# Side-chain replacements in a minibinder against a PemK/MazF toxin

The target was a bacterial toxin of the PemK/MazF family, part of a type II toxin-antitoxin system.

Target sequence: MSLALRAGQIVTADWRDALPKEPNRLRPAIVVEDSELFDPAYPNVLLVPITEDAQLGIPDLSVPIAPTAENGCTKPCFALATHVTATSKARIRPTASAITGAQLEAIRARIAIALGLA

Starting design, a 74-residue minibinder: SKVTAEDIRRFFDRVIEAAGDPDEAASKAETAWMAVAVVGGYSPEEAQELQKKADAGMDNYKKTGIFILDLPEN

The site on the target combined a loop carrying E33, L37, F38 and Y42, strand residues N44 to L46, T85 and A86, and a helix bearing R108, I111, A112 and L115, with L117 just beyond it. The binder met this surface mainly through helix 2, flanked by helices 1 and 3.

All structures and binding effects here were computational inferences, not observations. Each variant was made from the running best, initially the starting design, and compared with it. Replacements always refer to the binder.

## 1. V3M + Q51Y

Binder V3, in the N-terminal loop, rested against target L117, and Q51 in helix 3 lay against target Y42. What the pair did, basically, was cut predicted binding sharply. No reliable pose emerged, so the new contacts could not be read and neither replacement could be singled out. The starting design stayed.

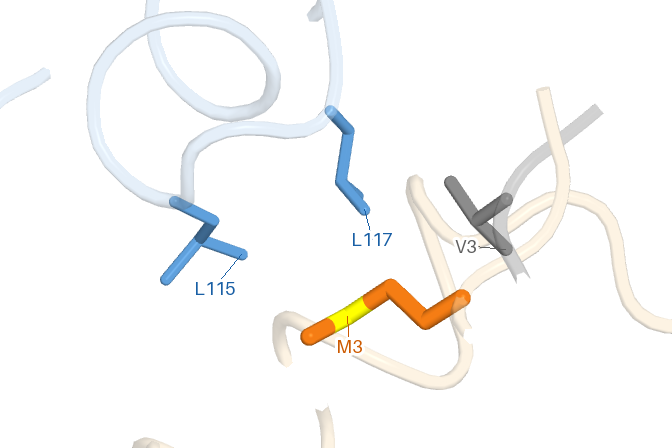
V3M near target L115 and L117, with the old side chain gray, the new one orange and target residues blue. Here and below, any dashes link polar atoms that lie close in one sampled model; the text goes by what most predictions agree on, which may be fewer bonds.

## 2. V3L + V39I

Binder V3 touched target L117, while V39 in helix 2 sat against I111 and A112 of the target helix. Predicted binding to the target after these replacements: greatly reduced. The variant could not be placed with confidence and was dropped. Each side chain grew by only one carbon, which suggested little spare room at one or both positions.

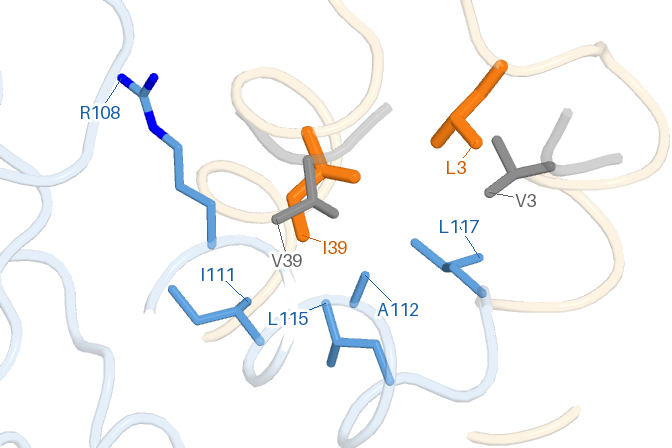
V39I and V3L with target R108, I111, A112, L115 and L117.

## 3. R14A + S43Y + P44F

Binder R14 in helix 1 grazed target L115. Loop residue S43 grazed target L37, which P44 in helix 3 contacted more fully. Computed affinity after the three replacements: much lower, leaving the running best unchanged. There was no dependable pose to inspect. The aromatic rings may have crowded target L37, although losing the arginine could also have mattered.

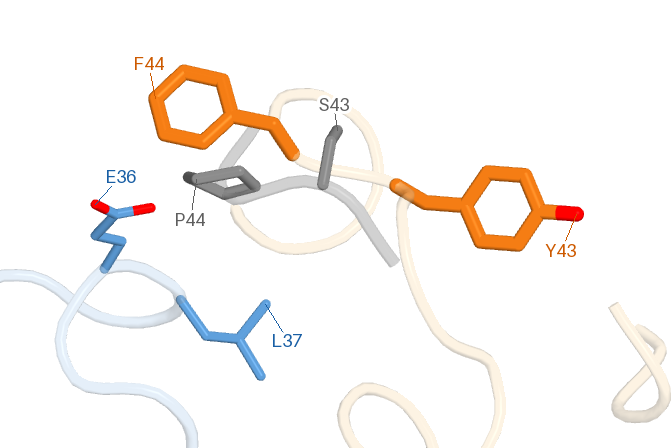
P44F and S43Y beside target E36 and L37, with the variant laid onto the earlier design's pose.

## 4. F11A + T31F + M34R

Binder F11 in helix 1 leaned on target L115. In helix 2, T31 touched target T85 and hydrogen-bonded to the A86 backbone, while M34 lay among target F38, Y42, N44, V45 and L46. For predicted binding, the combination was beneficial, and it became the running best.

Binder A11 only brushed target L115 and L117, whereas F31 reached target L46, V84, T85 and L115. R34 formed a salt bridge with target E33 and a hydrogen bond to the N44 backbone, still touching F38, Y42 and L46. Binder E30 lost its hydrogen bond to target N44 and its contact with A86. Arginine can pair a charge while its long stem covers nonpolar surface, which may have suited this site, but the gain could not be assigned to any single replacement.

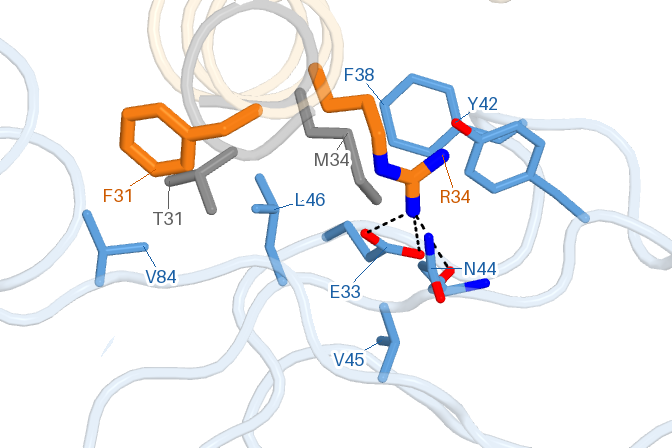
M34R and T31F among target E33, F38, Y42, N44, V45, L46 and V84.

## 5. W33M + A47L

Binder W33 in helix 2 lay against the target's aromatic F38 and Y42, and A47 in helix 3 also met that phenylalanine. In short, the pair greatly weakened modelled binding and was not kept. The pose was too uncertain to give contacts. Losing the broad tryptophan ring and adding bulk near target F38 were both plausible causes.

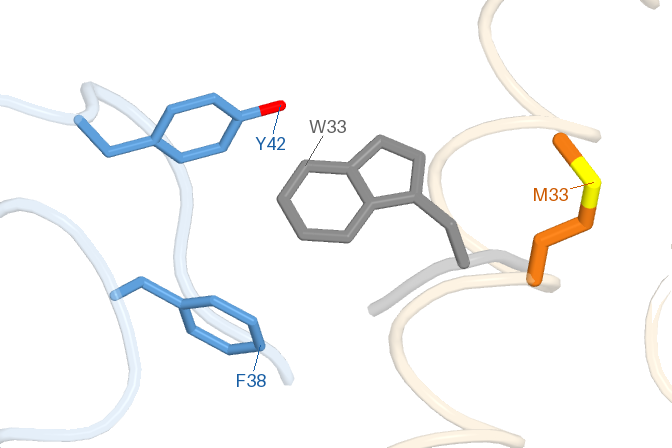
W33M beside target F38 and Y42, with the variant superimposed on the earlier design's pose.

## 6. V3S + A37R

Binder V3 contacted target L117, and A37 in helix 2 sat against target F38. Expected binding after these replacements: steeply reduced, so the running best stood. No trustworthy complex was obtained. Both changes put polar groups at nonpolar contacts, and arginine needs far more space than alanine, so either could have been responsible.

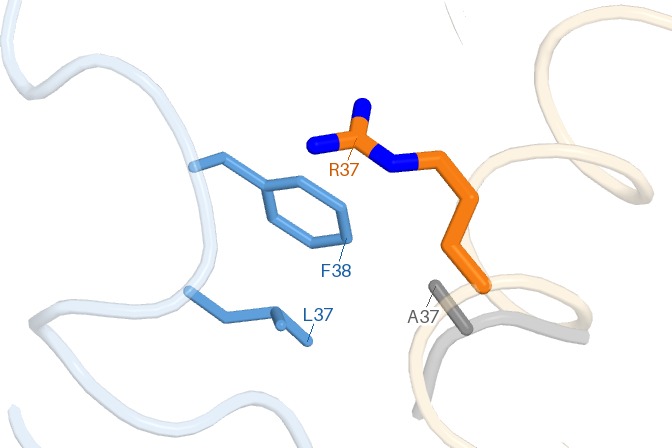
A37R near target L37 and F38, with the variant overlaid on the earlier design's pose.

## 7. V3L + V36F + V39I

Binder V3 met target L117, which V36 in helix 2 only skimmed, and V39 contacted target R108, I111 and A112. Predicted affinity after enlarging all three valines: far lower. The variant had no reliable placement and was discarded. Since V3L + V39I had already fared badly in variant 2, the loss said little about the phenylalanine itself.

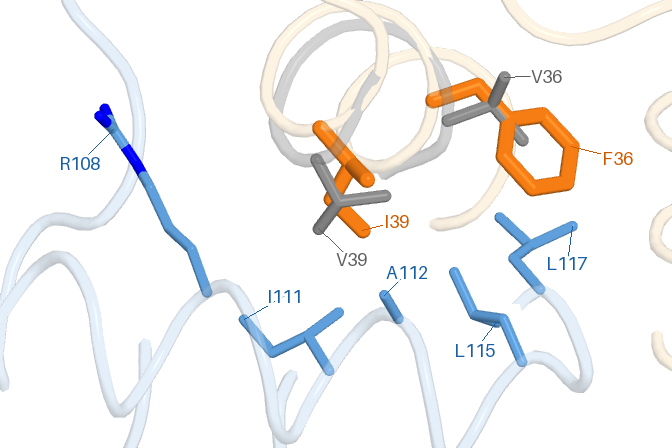
V39I and V36F with target R108, I111, A112, L115 and L117.

## 8. A11V + Y42I

Binder A11 lightly touched target L115 and L117, and the binder's own Y42, in a loop, grazed target L37. For computed binding, the pair was strongly detrimental and was not carried forward.

Binder V11 settled against target L117, while I42 made no consistent target contact. Binder E30 regained its hydrogen bond to target N44, and V38 exchanged target F38 for V32. These modest shifts did not readily explain so large a drop.

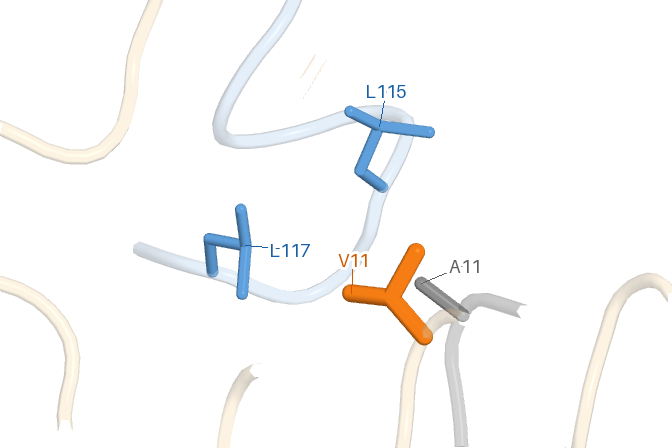
A11V beside target L115 and L117.

## 9. V36L

Binder V36 made only glancing contact with target L117. What V36L did, basically, was reduce predicted binding severely, and valine was retained. The variant gave no dependable pose, leaving the cause unclear. One possibility was that leucine disturbed the binder's own packing around helix 2. A position could evidently be sensitive despite hardly meeting the target.

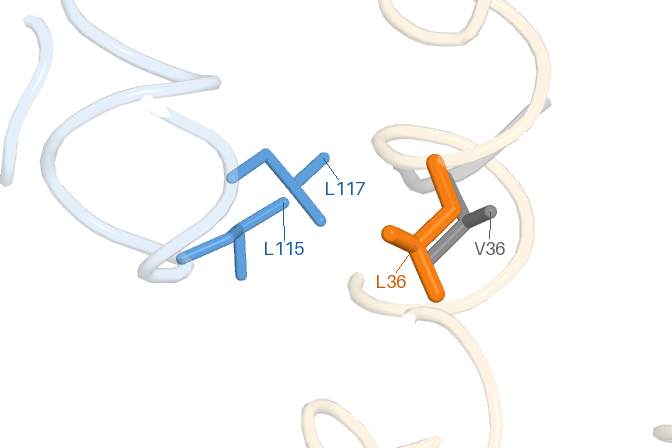
V36L near target L115 and L117.

## 10. E30Y + S43W

Binder E30 in helix 2 lay against target Y42 and hydrogen-bonded to it, while S43 skimmed target L37. Modelled binding after the two replacements: heavily reduced, with no change to the running best. The complex could not be predicted reliably. Removing the carboxylate may have cost a polar anchor, but the bulky tryptophan was an equally open explanation.

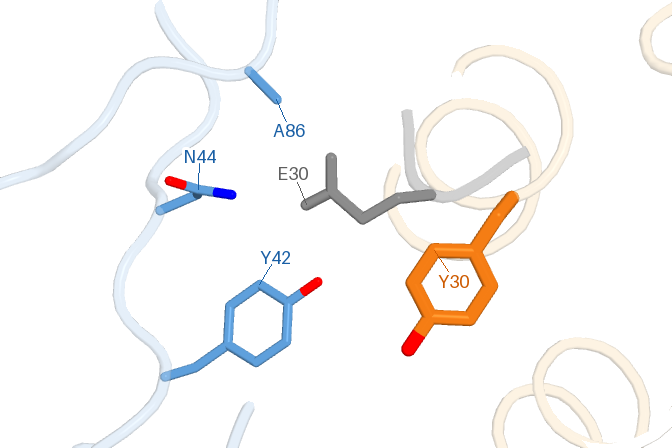
E30Y with target Y42, N44 and A86, the variant placed on the earlier design's pose.

## 11. A35Y + A37M

In binder helix 2, A35 brushed target L46 and L115, and A37 rested on target F38. Expected affinity after replacing both alanines: much reduced. The variant lacked a credible pose and was set aside. Small side chains let a helix approach closely, so the larger ones may have held it away from the target.

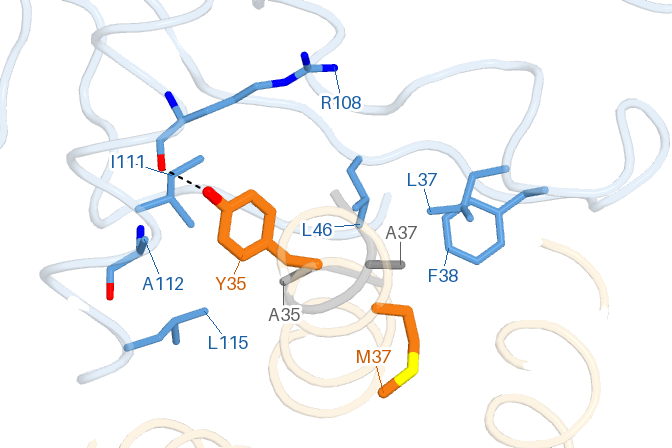
A35Y and A37M among target L37, F38, L46, R108, I111, A112 and L115.

## 12. F31T

Binder F31 contacted target L46, V84, T85 and L115, and this replacement restored the starting threonine. For predicted binding, F31T was beneficial. It became the running best, now differing from the start by F11A + M34R.

Binder T31 touched target V84 and T85 and again hydrogen-bonded to the A86 backbone. Neighbouring E30 moved its hydrogen bond from target Y42 to N44 and gained contact with N44 and A86, while binder V38 lost target F38 and L46. A small hydroxyl-bearing residue apparently suited the target strand better than a ring with wider nonpolar contact. The gain in variant 4 had therefore probably come despite T31F.

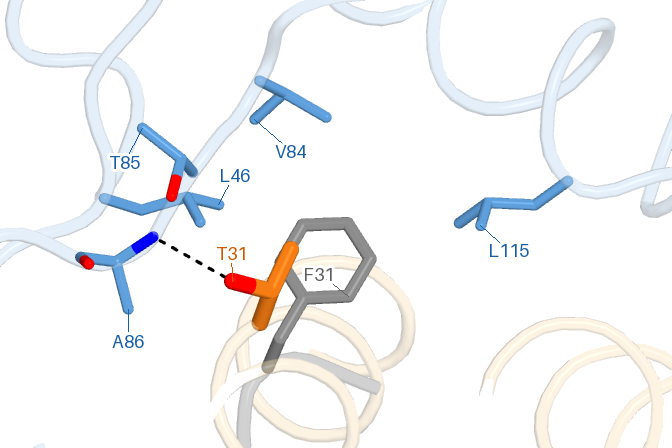
F31T with target L46, V84, T85, A86 and L115.

## 13. D7Q

Binder D7 in helix 1 just reached target G116 and L117. Essentially, D7Q left predicted binding about as it was, and it was not adopted. The longer, neutral glutamine lay more fully against target L117, but this peripheral contact seemed to add little.

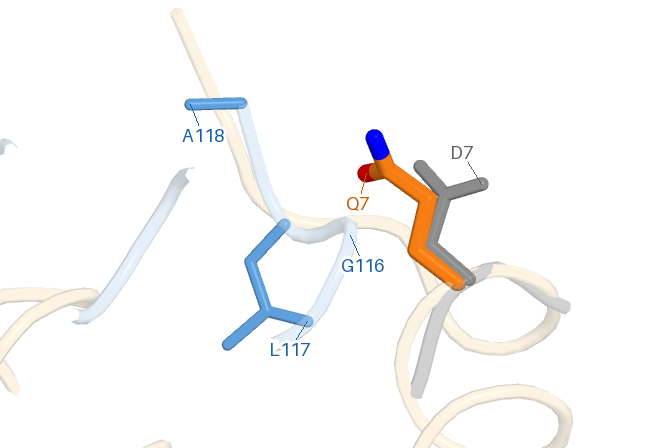
D7Q beside target G116, L117 and A118.

## 14. R34M + P44K

Binder R34 held a salt bridge with target E33, hydrogen-bonded to the N44 backbone and touched F38, N44 and L46. Binder P44 sat against target L37. Computed binding after these replacements: improved, making this variant the running best.

Binder M34 gave up the polar bonds and nestled among target F38, Y42, V45 and L46, while K44 kept the contact with target L37. Binder E30 recovered its hydrogen bond to target Y42, and V38 again reached target F38 and L46. Flexible, uncharged methionine may have fitted this largely nonpolar patch better and let its neighbours seat. Lysine could also have contributed, since neither replacement was tested alone.

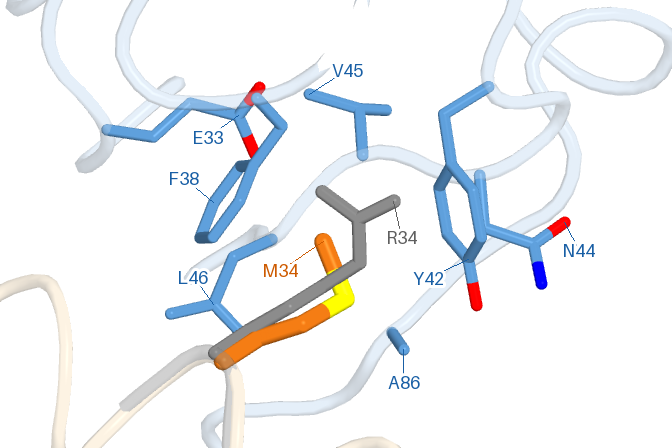
R34M among target E33, F38, Y42, N44, V45, L46 and A86.

## 15. D7Q + V36I

Binder D7 grazed target G116 and L117, and V36 grazed target L115 and L117. Predicted affinity after the pair: about unchanged, so the running best stayed. Binder Q7 again met target L117, I36 kept the same faint contacts as valine, and V38 gained target L37. Isoleucine shares valine's branching next to the backbone, which might explain why it was tolerated when leucine, in an earlier background, was not.

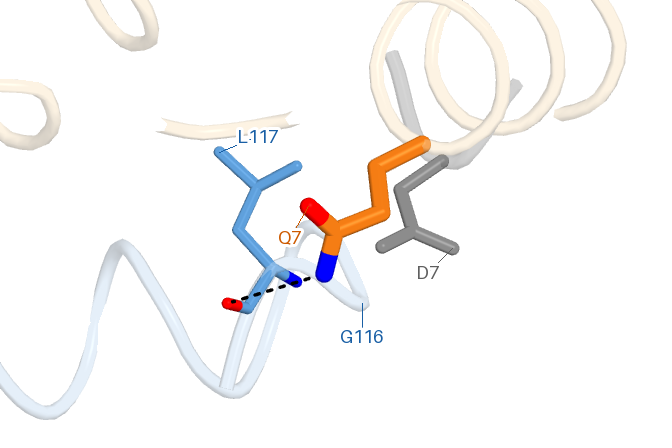
D7Q next to target G116 and L117.

## 16. A47L

Binder A47 in helix 3 fitted against target L37 and F38. For modelled binding, A47L was highly detrimental, and alanine was kept.

Binder L47 retained target L37 but lost F38. Binder V38 also lost target F38, and contact with target N44 shifted as M34 gained packing there and E30 lost it. The larger side chain probably wedged the binder away from the target loop, which could also have contributed to the loss in variant 5.

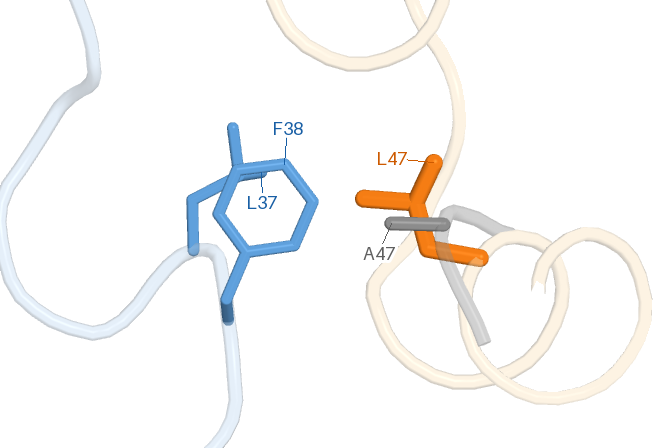
A47L beside target L37 and F38.

## 17. V3W + A35I + V38Y

Binder V3 touched target L117, A35 skimmed target L46, I111 and L115, and V38 in helix 2 sat among target E33, F38, L46 and R108. What these replacements did, basically, was lower predicted binding drastically, leaving the running best in place. No pose was certain enough to interpret. All three added bulk, so crowding was a reasonable guess, though its location was unresolved.

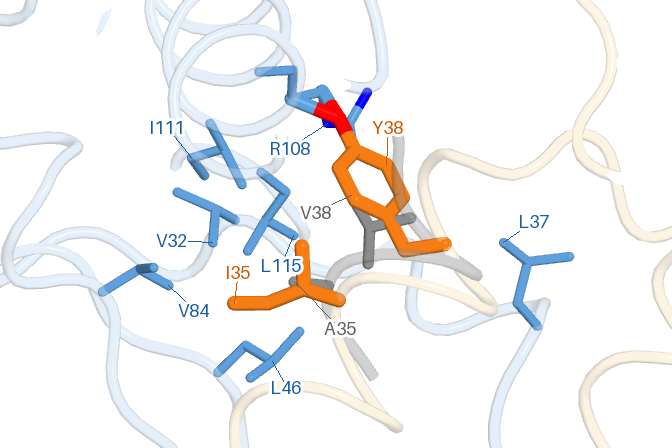
V38Y and A35I among target V32, L37, L46, V84, R108, I111 and L115.

## The final design and what the predictions favored

The overall best was variant 14, with predicted binding far better than that of the start. After the reversions at positions 31 and 34, it differed only by F11A + P44K. Neither was tested alone, and their contacts did not explain the size of the gain.

Final sequence: SKVTAEDIRRAFDRVIEAAGDPDEAASKAETAWMAVAVVGGYSKEEAQELQKKADAGMDNYKKTGIFILDLPEN

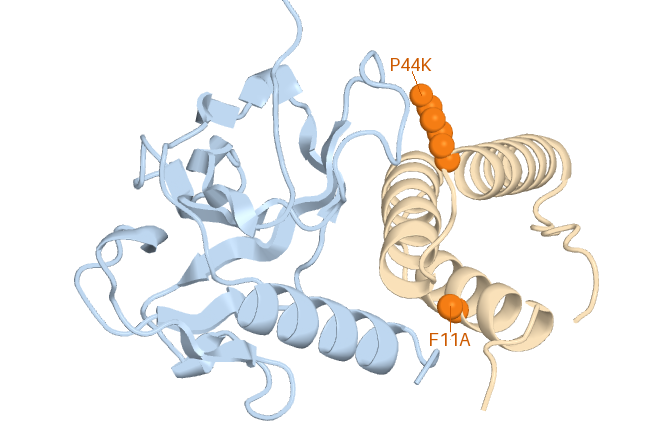
The whole final complex, with the target pale blue, the binder pale orange and side chains that differ from the start as orange spheres.

The predictions favored an interface carried by binder helix 2. Its polar end used E30 to hydrogen-bond with target Y42 and N44, and T31 to bond with the target A86 backbone. Its nonpolar middle set W33 and M34 against target F38 and Y42, with the methionine also reaching V45 and L46. Compact binder V38 and V39 spanned the surface from target L46 to the target helix, while binder A37 and A47 sat close to target F38. At the edges, the best design had V3 against target L117, K44 against target L37, and alanine at position 11.

Added bulk was the main thing to avoid. The evidence was clearest for leucine at binder positions 36 and 47 and phenylalanine at 31, while larger residues at 3, 35, 37, 38, 39 and 43 fared badly only in combinations, never having been tried alone. Overall, the predictions favored close-fitting nonpolar side chains beside a hydrogen-bonding edge.